# An antibody Fv against a NIPSNAP domain-containing protein

An arginine on a β-strand was the most distinctive residue of this site, met in the starting design by acidic, aromatic and aliphatic side chains at once. The target was a NIPSNAP domain-containing protein from Bacilli, and the binder was an antibody Fv. All structures and outcomes here were computed, and none was tested experimentally.

Target sequence: MFYRRKFYIVKNEFVEVFNAHFNENNLPNQIKHGARLLGRWMIPNDETTTEIFAIWEYDSYEKYKEIEANVRGDQEHVSKVNAWYDEHGGRDYVIKNYLLEVRSEQIETTLKRG

Starting design: VH: QVQLQESGPGLVKPSETLSLTCTVSGFSVRYHYLHWVRQAPGKGLEWLGVISNKRRTKYNTPFTSRLTISVDTSKNQFSLKLSSVTAADTAVYYCAREWNLAIDHWGQGTLVTVSS VL: EIVLTQSPDFQSVTPKEKVTITCRASQSAQYPLHWYQQKPDQSPKLLIKHDVKLDSGIPSRFSGSGSGTDFTLTINSLEAEDAATYYCQQEYIGLYTFGQGTKLEIK

Predicted starting complex, target first:
Amino acid sequence: MFYRRKFYIVKNEFVEVFNAHFNENNLPNQIKHGARLLGRWMIPNDETTTEIFAIWEYDSYEKYKEIEANVRGDQEHVSKVNAWYDEHGGRDYVIKNYLLEVRSEQIETTLKRG
Amino acid sequence: QVQLQESGPGLVKPSETLSLTCTVSGFSVRYHYLHWVRQAPGKGLEWLGVISNKRRTKYNTPFTSRLTISVDTSKNQFSLKLSSVTAADTAVYYCAREWNLAIDHWGQGTLVTVSS
Amino acid sequence: EIVLTQSPDFQSVTPKEKVTITCRASQSAQYPLHWYQQKPDQSPKLLIKHDVKLDSGIPSRFSGSGSGTDFTLTINSLEAEDAATYYCQQEYIGLYTFGQGTKLEIK
């Protein structure tokens, strides 16, 4: 098993827009290509920002790489994502003003399976 | 526009503490992983350490006893202190920002010479 | 700890030539590997981020590939401005490592 944590710090005013984008665009495309979401959560970070994180599960690192390549090669999805960014001022604007931190990290389970 | 700029003394005497400050603009030090990297003259890049957005630090193994990285959110700055320096610590020192696991913006670098 | 070993250390190259630089990790970290370009007397610049992404501002002649322990940076049609030192970089359990660098010079 291979696990990843996707982590964000998002300005409060953008949380609803960002979560809608995930639910409408990113999640369906990830599922289409075989990714498994264990959960996605948010919690206040400070007075102006929210922490959002998700945990993804894959059979192996090589399977993760295959799925990510398929997601990035999906031209219909790529077009939707580009259009979404354009609706909100462009990629550079969104990252500067709303998506203050983004991380995608390998994590390990502490639970024994067996 | 994301910018980082190192500042501090260019000359430090052996056994003293090297102290540098990175002043940033275009982003807040509060929310990013922040790095120090150095490069001895004619040599490659050497990672020194990082401070996370939760103020957790990690230092490269040879530096764990001498290195301190800290953040001043009110000034939008982060800092490096390297104690007990020797001539081997002569290098160009870079501050840098990490976003989405890549070190995507680097300062101009500042040369620090350790000499008596 | 991970050691990144680049090959070659130095290469003299001709414009329009296809150039390949390799980076080998001492163990698989299953983490993205990044490439940086450092021109003479300049700061390093992020060139290739994880999974061969062609980020904004990166010429299409640059590409990266690989997984596990073996990674490559490819320059498909070298230009004179590509004379620089190239570094691979990887993170493993909170520790960051650069390769020793590969210097490209134009003939």
């Amino acid at each position: 098993m291979f696990y990843r944590r996707k982590f964000y710090i998002v300005k409060n005013e953008f949380v609803e827009v960002f979560n809608a984008h995930f639910n409408e665009n990113n999640l369906p495309n990830q599922i289409k290509h075989g990714a498994r979401l264990l959960g996605r959560w948010m919690i206040p970070n400070d007075e102006t920002t929210t922490e959002i994180f998700a945990i993804w599960e894959y059979d192996s690192y090589e399977k993760y790489k295959e799925i990510e390549a398929n997601v990035r090669g999906d031209q219909e999805h790529v077009s939707k994502v580009n259009a979404w960014y354009d609706e909100h001022g462009g990629r550079d604007y969104v990252i500067k003003n709303y998506l203050l931190e983004v991380r995608s990290e390998q994590i390990e389970t502490t639970l024994k399976r067996g | 526009q994301v910018q980082l700029q190192e500042s501090g003394p260019g000359l430090v005497k052996p056994s003293e503490t090297l102290s540098l400050t990175c002043t940033v603009s275009g982003f807040s030090v509060r929310y990013h992983y922040l790095h120090w990297v150095r490069q001895a003259p004619g040599k490659g890049l050497e990672w020194l350490g990082v401070i996370s957005n939760k103020r957790r630090t990690k230092y490269n193994t040879p530096f764990t006893s001498r290195l301190t990285i800290s953040v001043d959110t009110s000034k939008n700055q982060f800092s490096l202190k390297l104690s007990s320096v020797t001539a081997a610590d002569t290098a160009v020192y870079y501050c840098a920002r990490e976003w989405n696991l890549a070190i995507d913006h680097w300062g101009q670098g500042t040369l620090v010479t350790v000499s008596s | 700890e991970i050691v990144l070993t680049q090959s070659p250390d130095f290469q003299s190259v001709t414009p329009k030539e296809k150039v390949t630089i390799t980076c080998r990790a001492s163990q698989s970290a299953q983490y993205p590997l990044h490439w940086y370009q450092q021109k003479p007397d300049q700061s390093p610049k992020l060139l290739i981020k994880h999974d061969v992404k062609l980020d904004s501002g990166i010429p299409s002649r640059f590409s990266g590939s690989g997984s596990g322990t073996d990674f490559t940076l490819t320059i498909n049609s070298l230009e004179a401005e590509d004379a620089a030192t190239y570094y691979c970089q990887q993170e493993y359990i909170g520790l960051y490592t650069f390769g020793q660098g590969t210097k490209l010079e134009i003939k």

Binder residues carry H: for the heavy chain or L: for the light chain, and target residues have no prefix. Numbering runs sequentially along each chain and follows no antibody scheme.

That arginine, Arg103, formed a salt bridge with H:Glu98 and lay against H:Tyr33 and H:Leu101. Its strand, from Leu100 to Gln106, also made backbone hydrogen bonds to the binder. Elsewhere, H:Arg30 and H:Lys54 paired with the acidic Asp46 and Glu51, while the light chain reached the helical residues Tyr61 and Lys65.

## The Arg103 strand and the loops around it

With H:L101F, the binder ended up with weaker predicted binding than the starting design, which remained the current lead. H:Leu101, in CDR-H3, had rested against Arg103 and Ser104. The phenylalanine variant could not be placed reliably on the target, so its contacts were unknown. A rigid ring may have been too bulky this close to the strand.

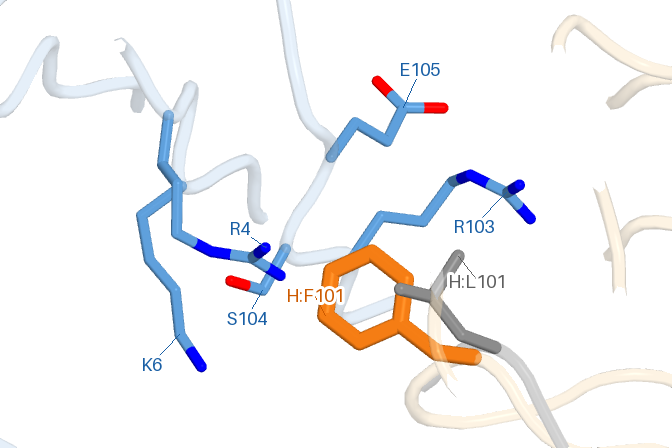
H:L101F is overlaid on the earlier pose near Arg103, Ser104 and Glu105, with the old side chain gray, the new one orange and target residues blue. The close-ups each come from a single predicted structure, whose polar contacts are dashed; the discussion ignores those that don't recur across predictions.

The variant combining H:E98Q and L:K53W had lower predicted affinity than the current lead. H:Glu98 had paired with Arg103, whereas L:Lys53 in CDR-L2 had no consistent partner. Glutamine keeps roughly the shape of glutamate but lacks its charge, so losing the salt bridge was a plausible cause. With no dependable model of the complex, however, the large tryptophan could not be cleared of blame.

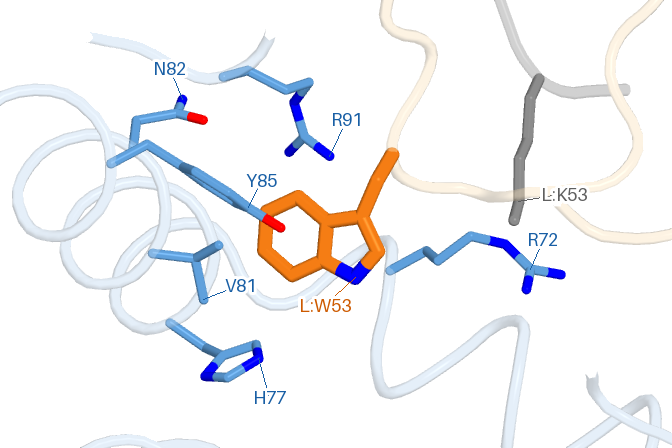
L:K53W is overlaid on the earlier pose near Arg72, His77, Val81 and Tyr85.

Together, H:Y33L and H:K54L were predicted to destabilize binding. The substitutions removed the CDR-H1 ring that lay against Arg103 and the CDR-H2 charge that paired with Glu51. Leucine offers neither a flat face nor a charge, so either loss could have mattered. The variant's position on the target was uncertain.

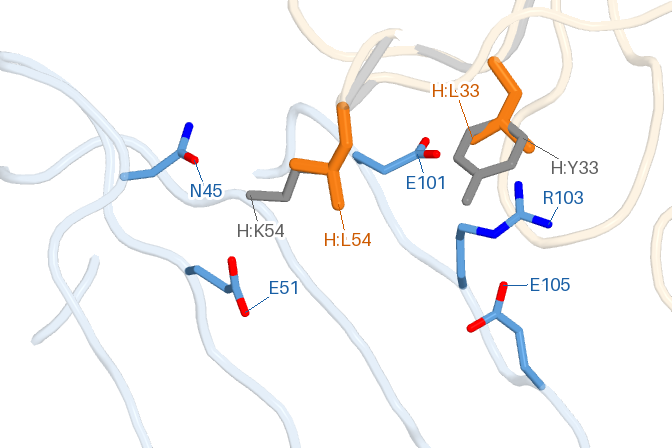
H:K54L and H:Y33L are shown on the earlier pose with Asn45, Glu51, Glu101 and Arg103.

Given H:G26Y, the binder was expected to hold the target less well. H:Gly26, in CDR-H1, had only grazed Lys96, and the variant yielded no trustworthy complex, so contacts did not explain the decline. Glycine permits backbone angles that other residues resist, and tyrosine may have disturbed the shape of the loop.

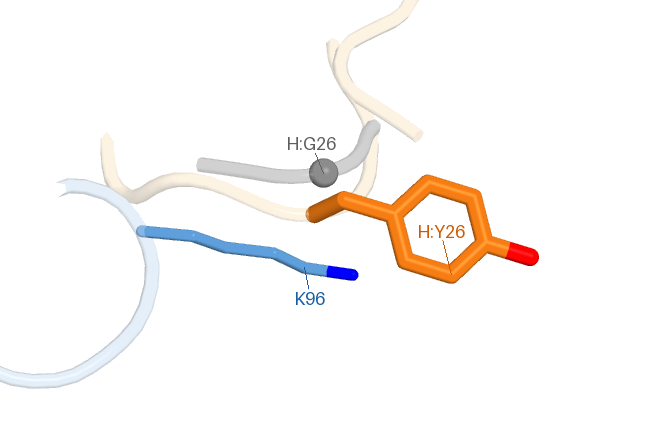
H:G26Y is shown beside the target's Lys96.

As for H:Y31F with H:Y33L, modelled binding ended up worse. H:Tyr31 had nestled among Ile9, Asp46, Thr49 and Leu100 and hydrogen-bonded to Asp46. Phenylalanine kept the ring without its hydroxyl, while leucine again removed the aromatic partner of Arg103. No clear binding mode emerged, and the two costs could not be separated.

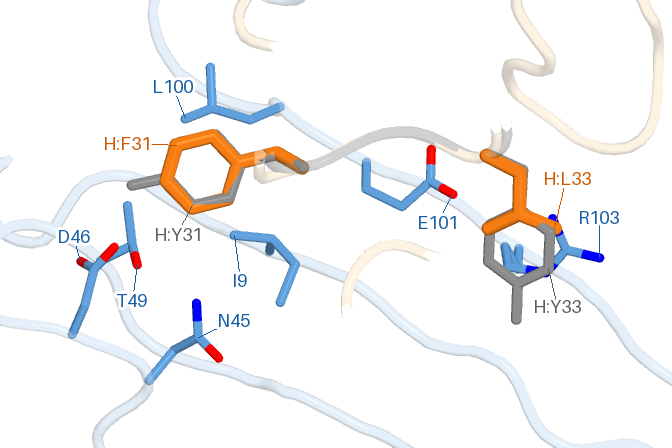
H:Y31F and H:Y33L are overlaid on the earlier pose with Ile9, Asp46, Thr49, Leu100 and Arg103.

The variant carrying H:Y33T and H:N100L fell below the current lead in computed affinity, and its placement was unresolved. H:Asn100 had lain against Val102, with a hydrogen bond joining their backbones. Such a bond needs no particular side chain, although a substitution can shift the loop that presents it. Threonine was probably too short to cover Arg103 as H:Tyr33 had, but either change could have contributed.

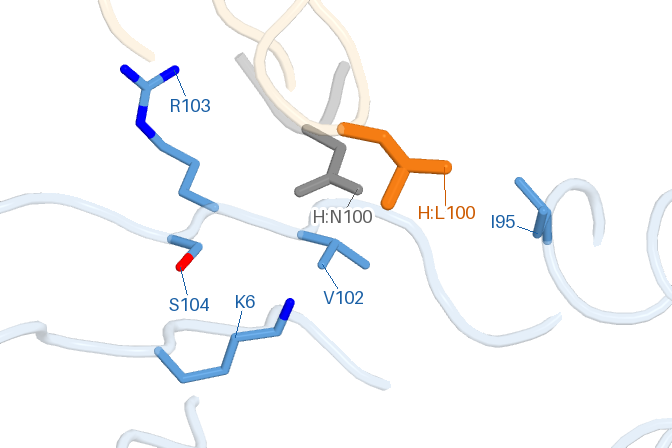
H:N100L is shown on the earlier pose near Lys6, Ile95 and Val102.

On its own, H:L101N was predicted to stabilize binding greatly, and this variant became the current lead. Asparagine kept the contacts that leucine had made with Arg103 and Ser104 and added a hydrogen bond to the Ser104 backbone. The two side chains are similar in size, but an amide can satisfy a strand's exposed polar groups. Taken with the phenylalanine result, this suggested that the position suited a compact polar residue.

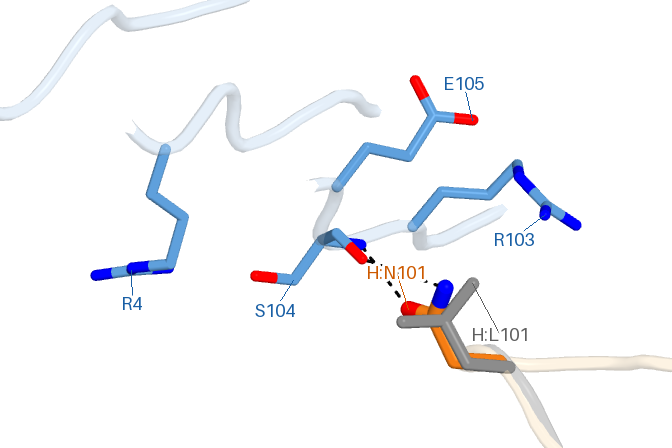
H:L101N is shown with Arg4, Arg103, Ser104 and Glu105.

Once given H:Y33K, the binder was expected to bind far worse than the current lead. The tyrosine had lain against Arg103, and the lysine variant had no reliable docked structure. This single substitution supported what the leucine and threonine pairs had only suggested, that the ring mattered. Lysine may have added a further penalty by placing a positive charge beside the arginine.

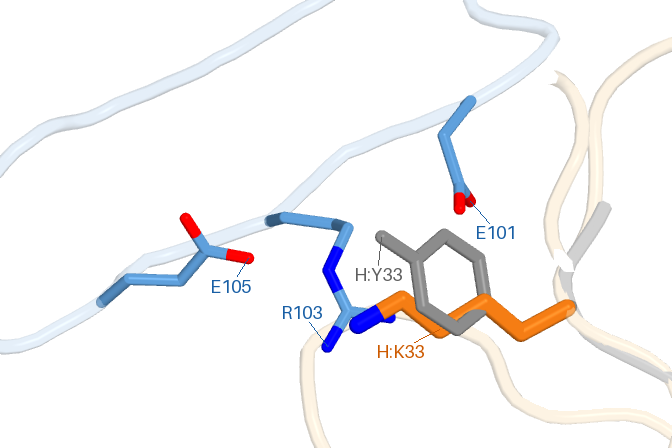
H:Y33K is overlaid on the earlier pose beside Glu101, Arg103 and Glu105.

## The light-chain edge and Arg72

With L:D55G and L:Y96L, predicted binding ended up about where it had been, and neither was carried forward. L:Asp55 in CDR-L2 had no persistent target contact, and neither did the glycine. In CDR-L3, L:Tyr96 had brushed Arg103, and leucine lost even that touch. Both positions appeared peripheral to the interface.

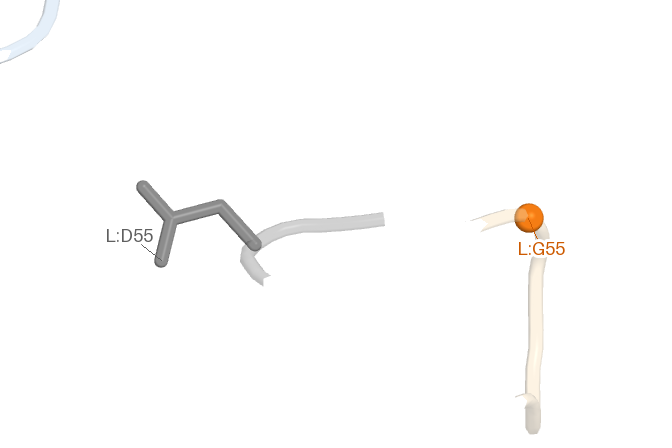
L:D55G is shown with the old binder overlaid on the new pose and no target residue near enough to draw.

Variant L:V52I was similar to the current lead in predicted affinity and was not kept. Valine and isoleucine each made only glancing contact with Arg72, a helical residue of the target. An extra carbon apparently offered little to this charged neighbour.

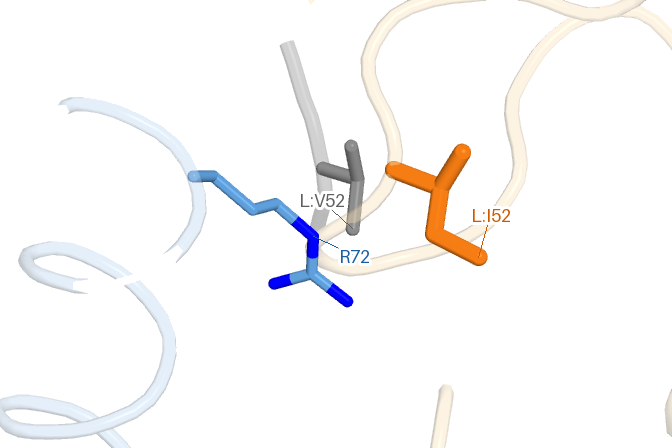
L:V52I is shown next to Arg72.

The substitution L:K53D was computed to stabilize binding, and the variant became the current lead. Where lysine had found no steady partner, aspartate formed a salt bridge with Arg72, so the reversal probably replaced an unfavorable charge with an attractive one.

Contacts shifted elsewhere too. L:Gln30 gained a hydrogen bond to Gln106, and L:Glu91 gained a salt bridge with Arg103. Meanwhile, H:Asn101 lost its packing against Ser104, and the L:Gly66 backbone lost a hydrogen bond to Lys65. The improvement may therefore have reflected a wider adjustment as well as the new pair.

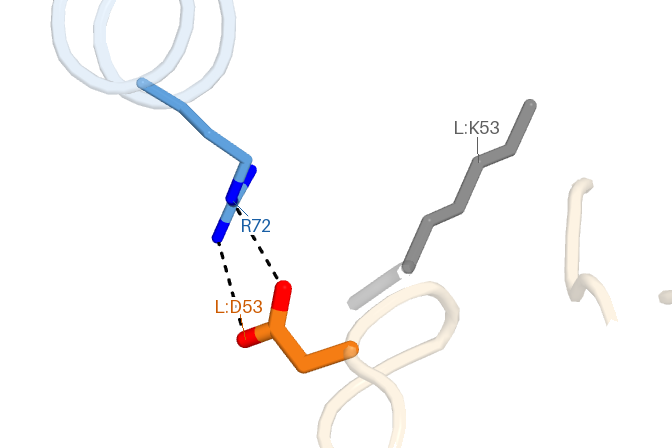
L:K53D is shown with Arg72, the old binder being overlaid on the new pose.

## Charges facing Arg103 and Arg72

Given H:E98F, the binder was expected to bind much more weakly than the current lead. Phenylalanine still lay against Arg103, and H:Asn101 regained its packing with Ser104, but the glutamate's salt bridge was gone. Contact alone seemed a poor replacement for charge here. That reading also fitted the earlier decline of the pair containing H:E98Q.

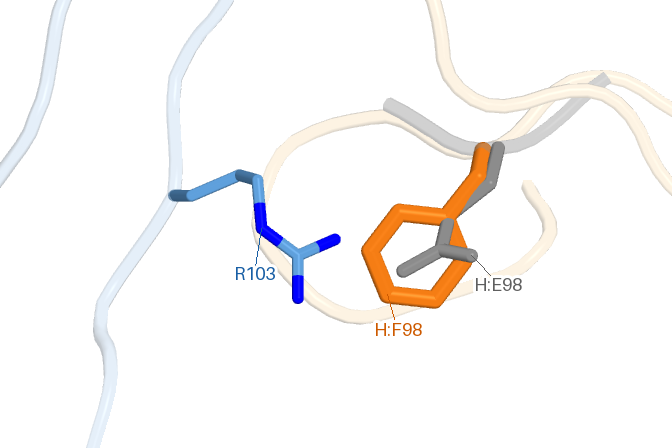
H:E98F is shown against Arg103.

As for L:D53E, modelled binding ended up about the same, and aspartate stayed. The longer glutamate only skimmed Arg72 and no longer formed the salt bridge. Since this cost little, a negative charge in place of the original lysine may have mattered more than the exact geometry of the pair.

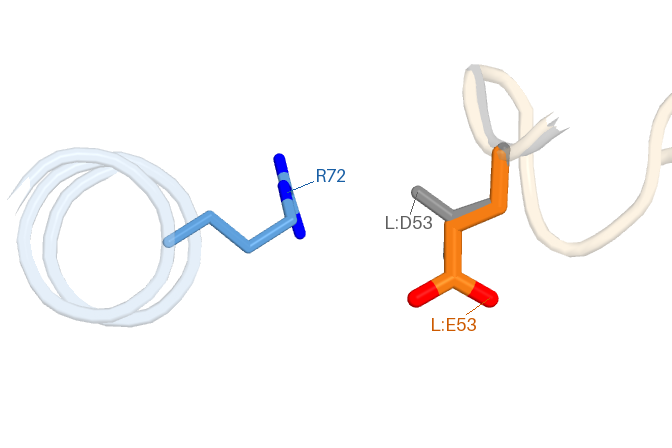
L:D53E is shown beside Arg72.

## CDR-H3 at Val102 and CDR-L1 near Tyr61

The variant with H:N100F and L:Q30M roughly matched the current lead in computed affinity and was set aside. H:Phe100 preserved the backbone hydrogen bond and packing at Val102 and also reached Lys6. L:Met30 kept the contact with Tyr61 and exchanged glutamine's hydrogen bond to Gln106 for packing against Phe2 and Gln106. The added contacts brought no net benefit, although opposing effects could have cancelled. Tolerance of a large hydrophobic residue at H:100 also hinted that H:Y33T had been the costlier partner of H:N100L.

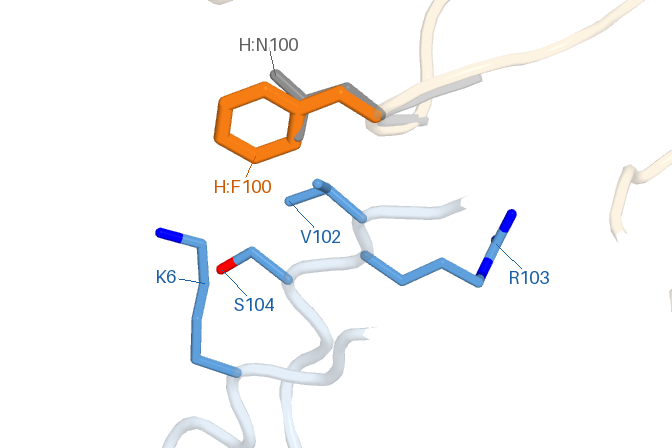
H:N100F is shown with Lys6, Val102, Arg103 and Ser104.

The pairing of H:K58R and H:W99Y was predicted to be neutral for binding, leaving the current lead unchanged. Neither lysine nor arginine at H:58, in CDR-H2, engaged the target consistently. H:Trp99 had rested on Ile95 and Val102 and hydrogen-bonded to the backbone of Leu99, a target loop residue. Tyrosine retained all of these and added contact with Leu100 and Glu101. Both side chains combine an aromatic surface with a hydrogen-bonding group, which may explain why either fitted.

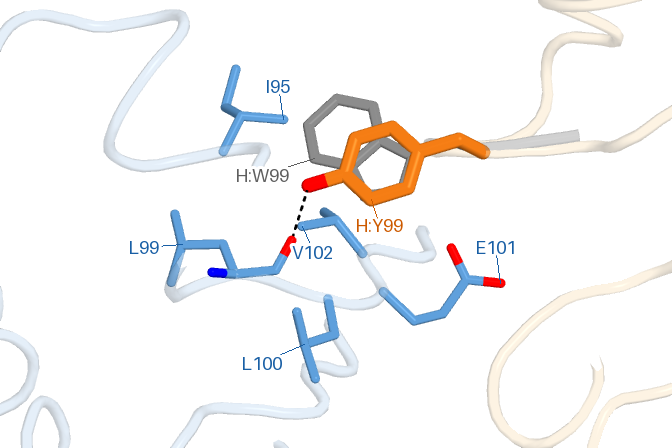
H:W99Y is shown among Ile95, Leu99, Leu100, Glu101 and Val102.

When given H:W99Y together with L:Y31T, the binder was expected to bind better, and this variant became the current lead. H:Tyr99 again kept the tryptophan's contacts and extended them to Leu100 and Glu101. In CDR-L1, L:Tyr31 had leaned on Gln106, whereas the smaller threonine only just reached Tyr61. The salt bridge from L:Glu91 to Arg103 also disappeared.

These contacts did not readily explain the gain. The previous variant's neutral outcome pointed toward L:Y31T or the combination, but neither substitution was tested alone, so neither could take the credit.

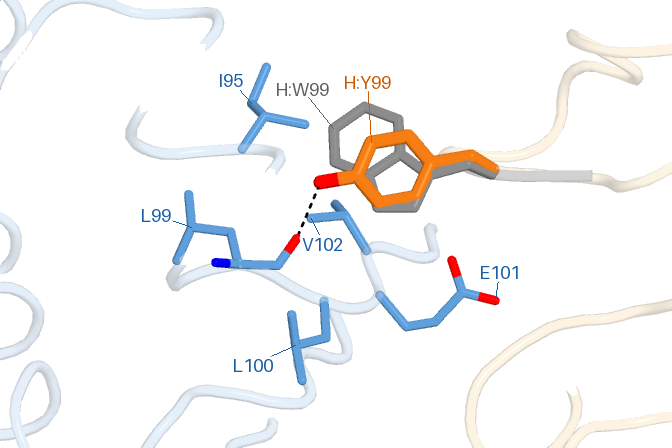
H:W99Y is shown with Ile95 and the target stretch from Leu99 to Val102.

## The whole interface

This last variant was the best overall, with far stronger predicted binding than the starting design and a confidently modelled interface. It carried H:W99Y, H:L101N, L:Y31T and L:K53D.

Final design: VH: QVQLQESGPGLVKPSETLSLTCTVSGFSVRYHYLHWVRQAPGKGLEWLGVISNKRRTKYNTPFTSRLTISVDTSKNQFSLKLSSVTAADTAVYYCAREYNNAIDHWGQGTLVTVSS VL: EIVLTQSPDFQSVTPKEKVTITCRASQSAQTPLHWYQQKPDQSPKLLIKHDVDLDSGIPSRFSGSGSGTDFTLTINSLEAEDAATYYCQQEYIGLYTFGQGTKLEIK

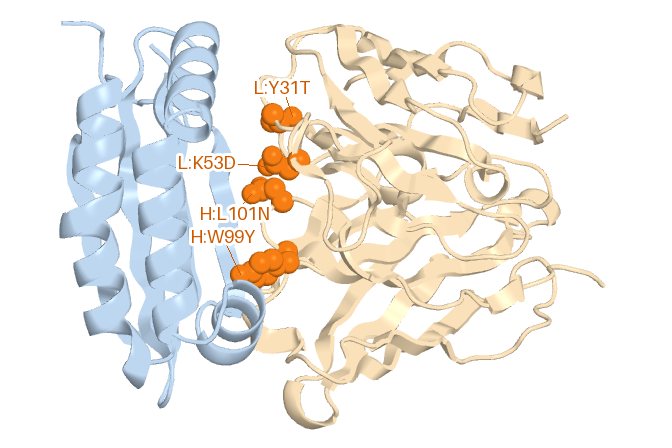
The final complex is shown with the target pale blue, the binder pale orange and the side chains that differ from the start as orange spheres.

The predictions favored a binder that met Arg103 with an acid at H:98 and a tyrosine ring at H:33, and that followed the same strand with hydrogen bonds to its backbone. The clearest preference along the strand was for a compact amide at H:101, facing Ser104. Position H:99 suited an aromatic residue able to hydrogen-bond to Leu99, while H:100 bonded to Val102 through its main chain and seemed more tolerant.

Around this core, the models favored an acid of either length at L:53, near Arg72, and accepted a small threonine at L:31 alongside H:Tyr99. They also retained H:Arg30 and H:Tyr31 at Asp46, H:His32 at the Leu100 backbone, H:Lys54 at Glu51 and L:Asp51 at Lys65, though none of these was probed alone. The predictions argued against removing the charge at H:98, trading the ring at H:33 for a small or positive side chain, placing a bulky ring at H:101 or H:26, and leaving a lysine facing Arg72.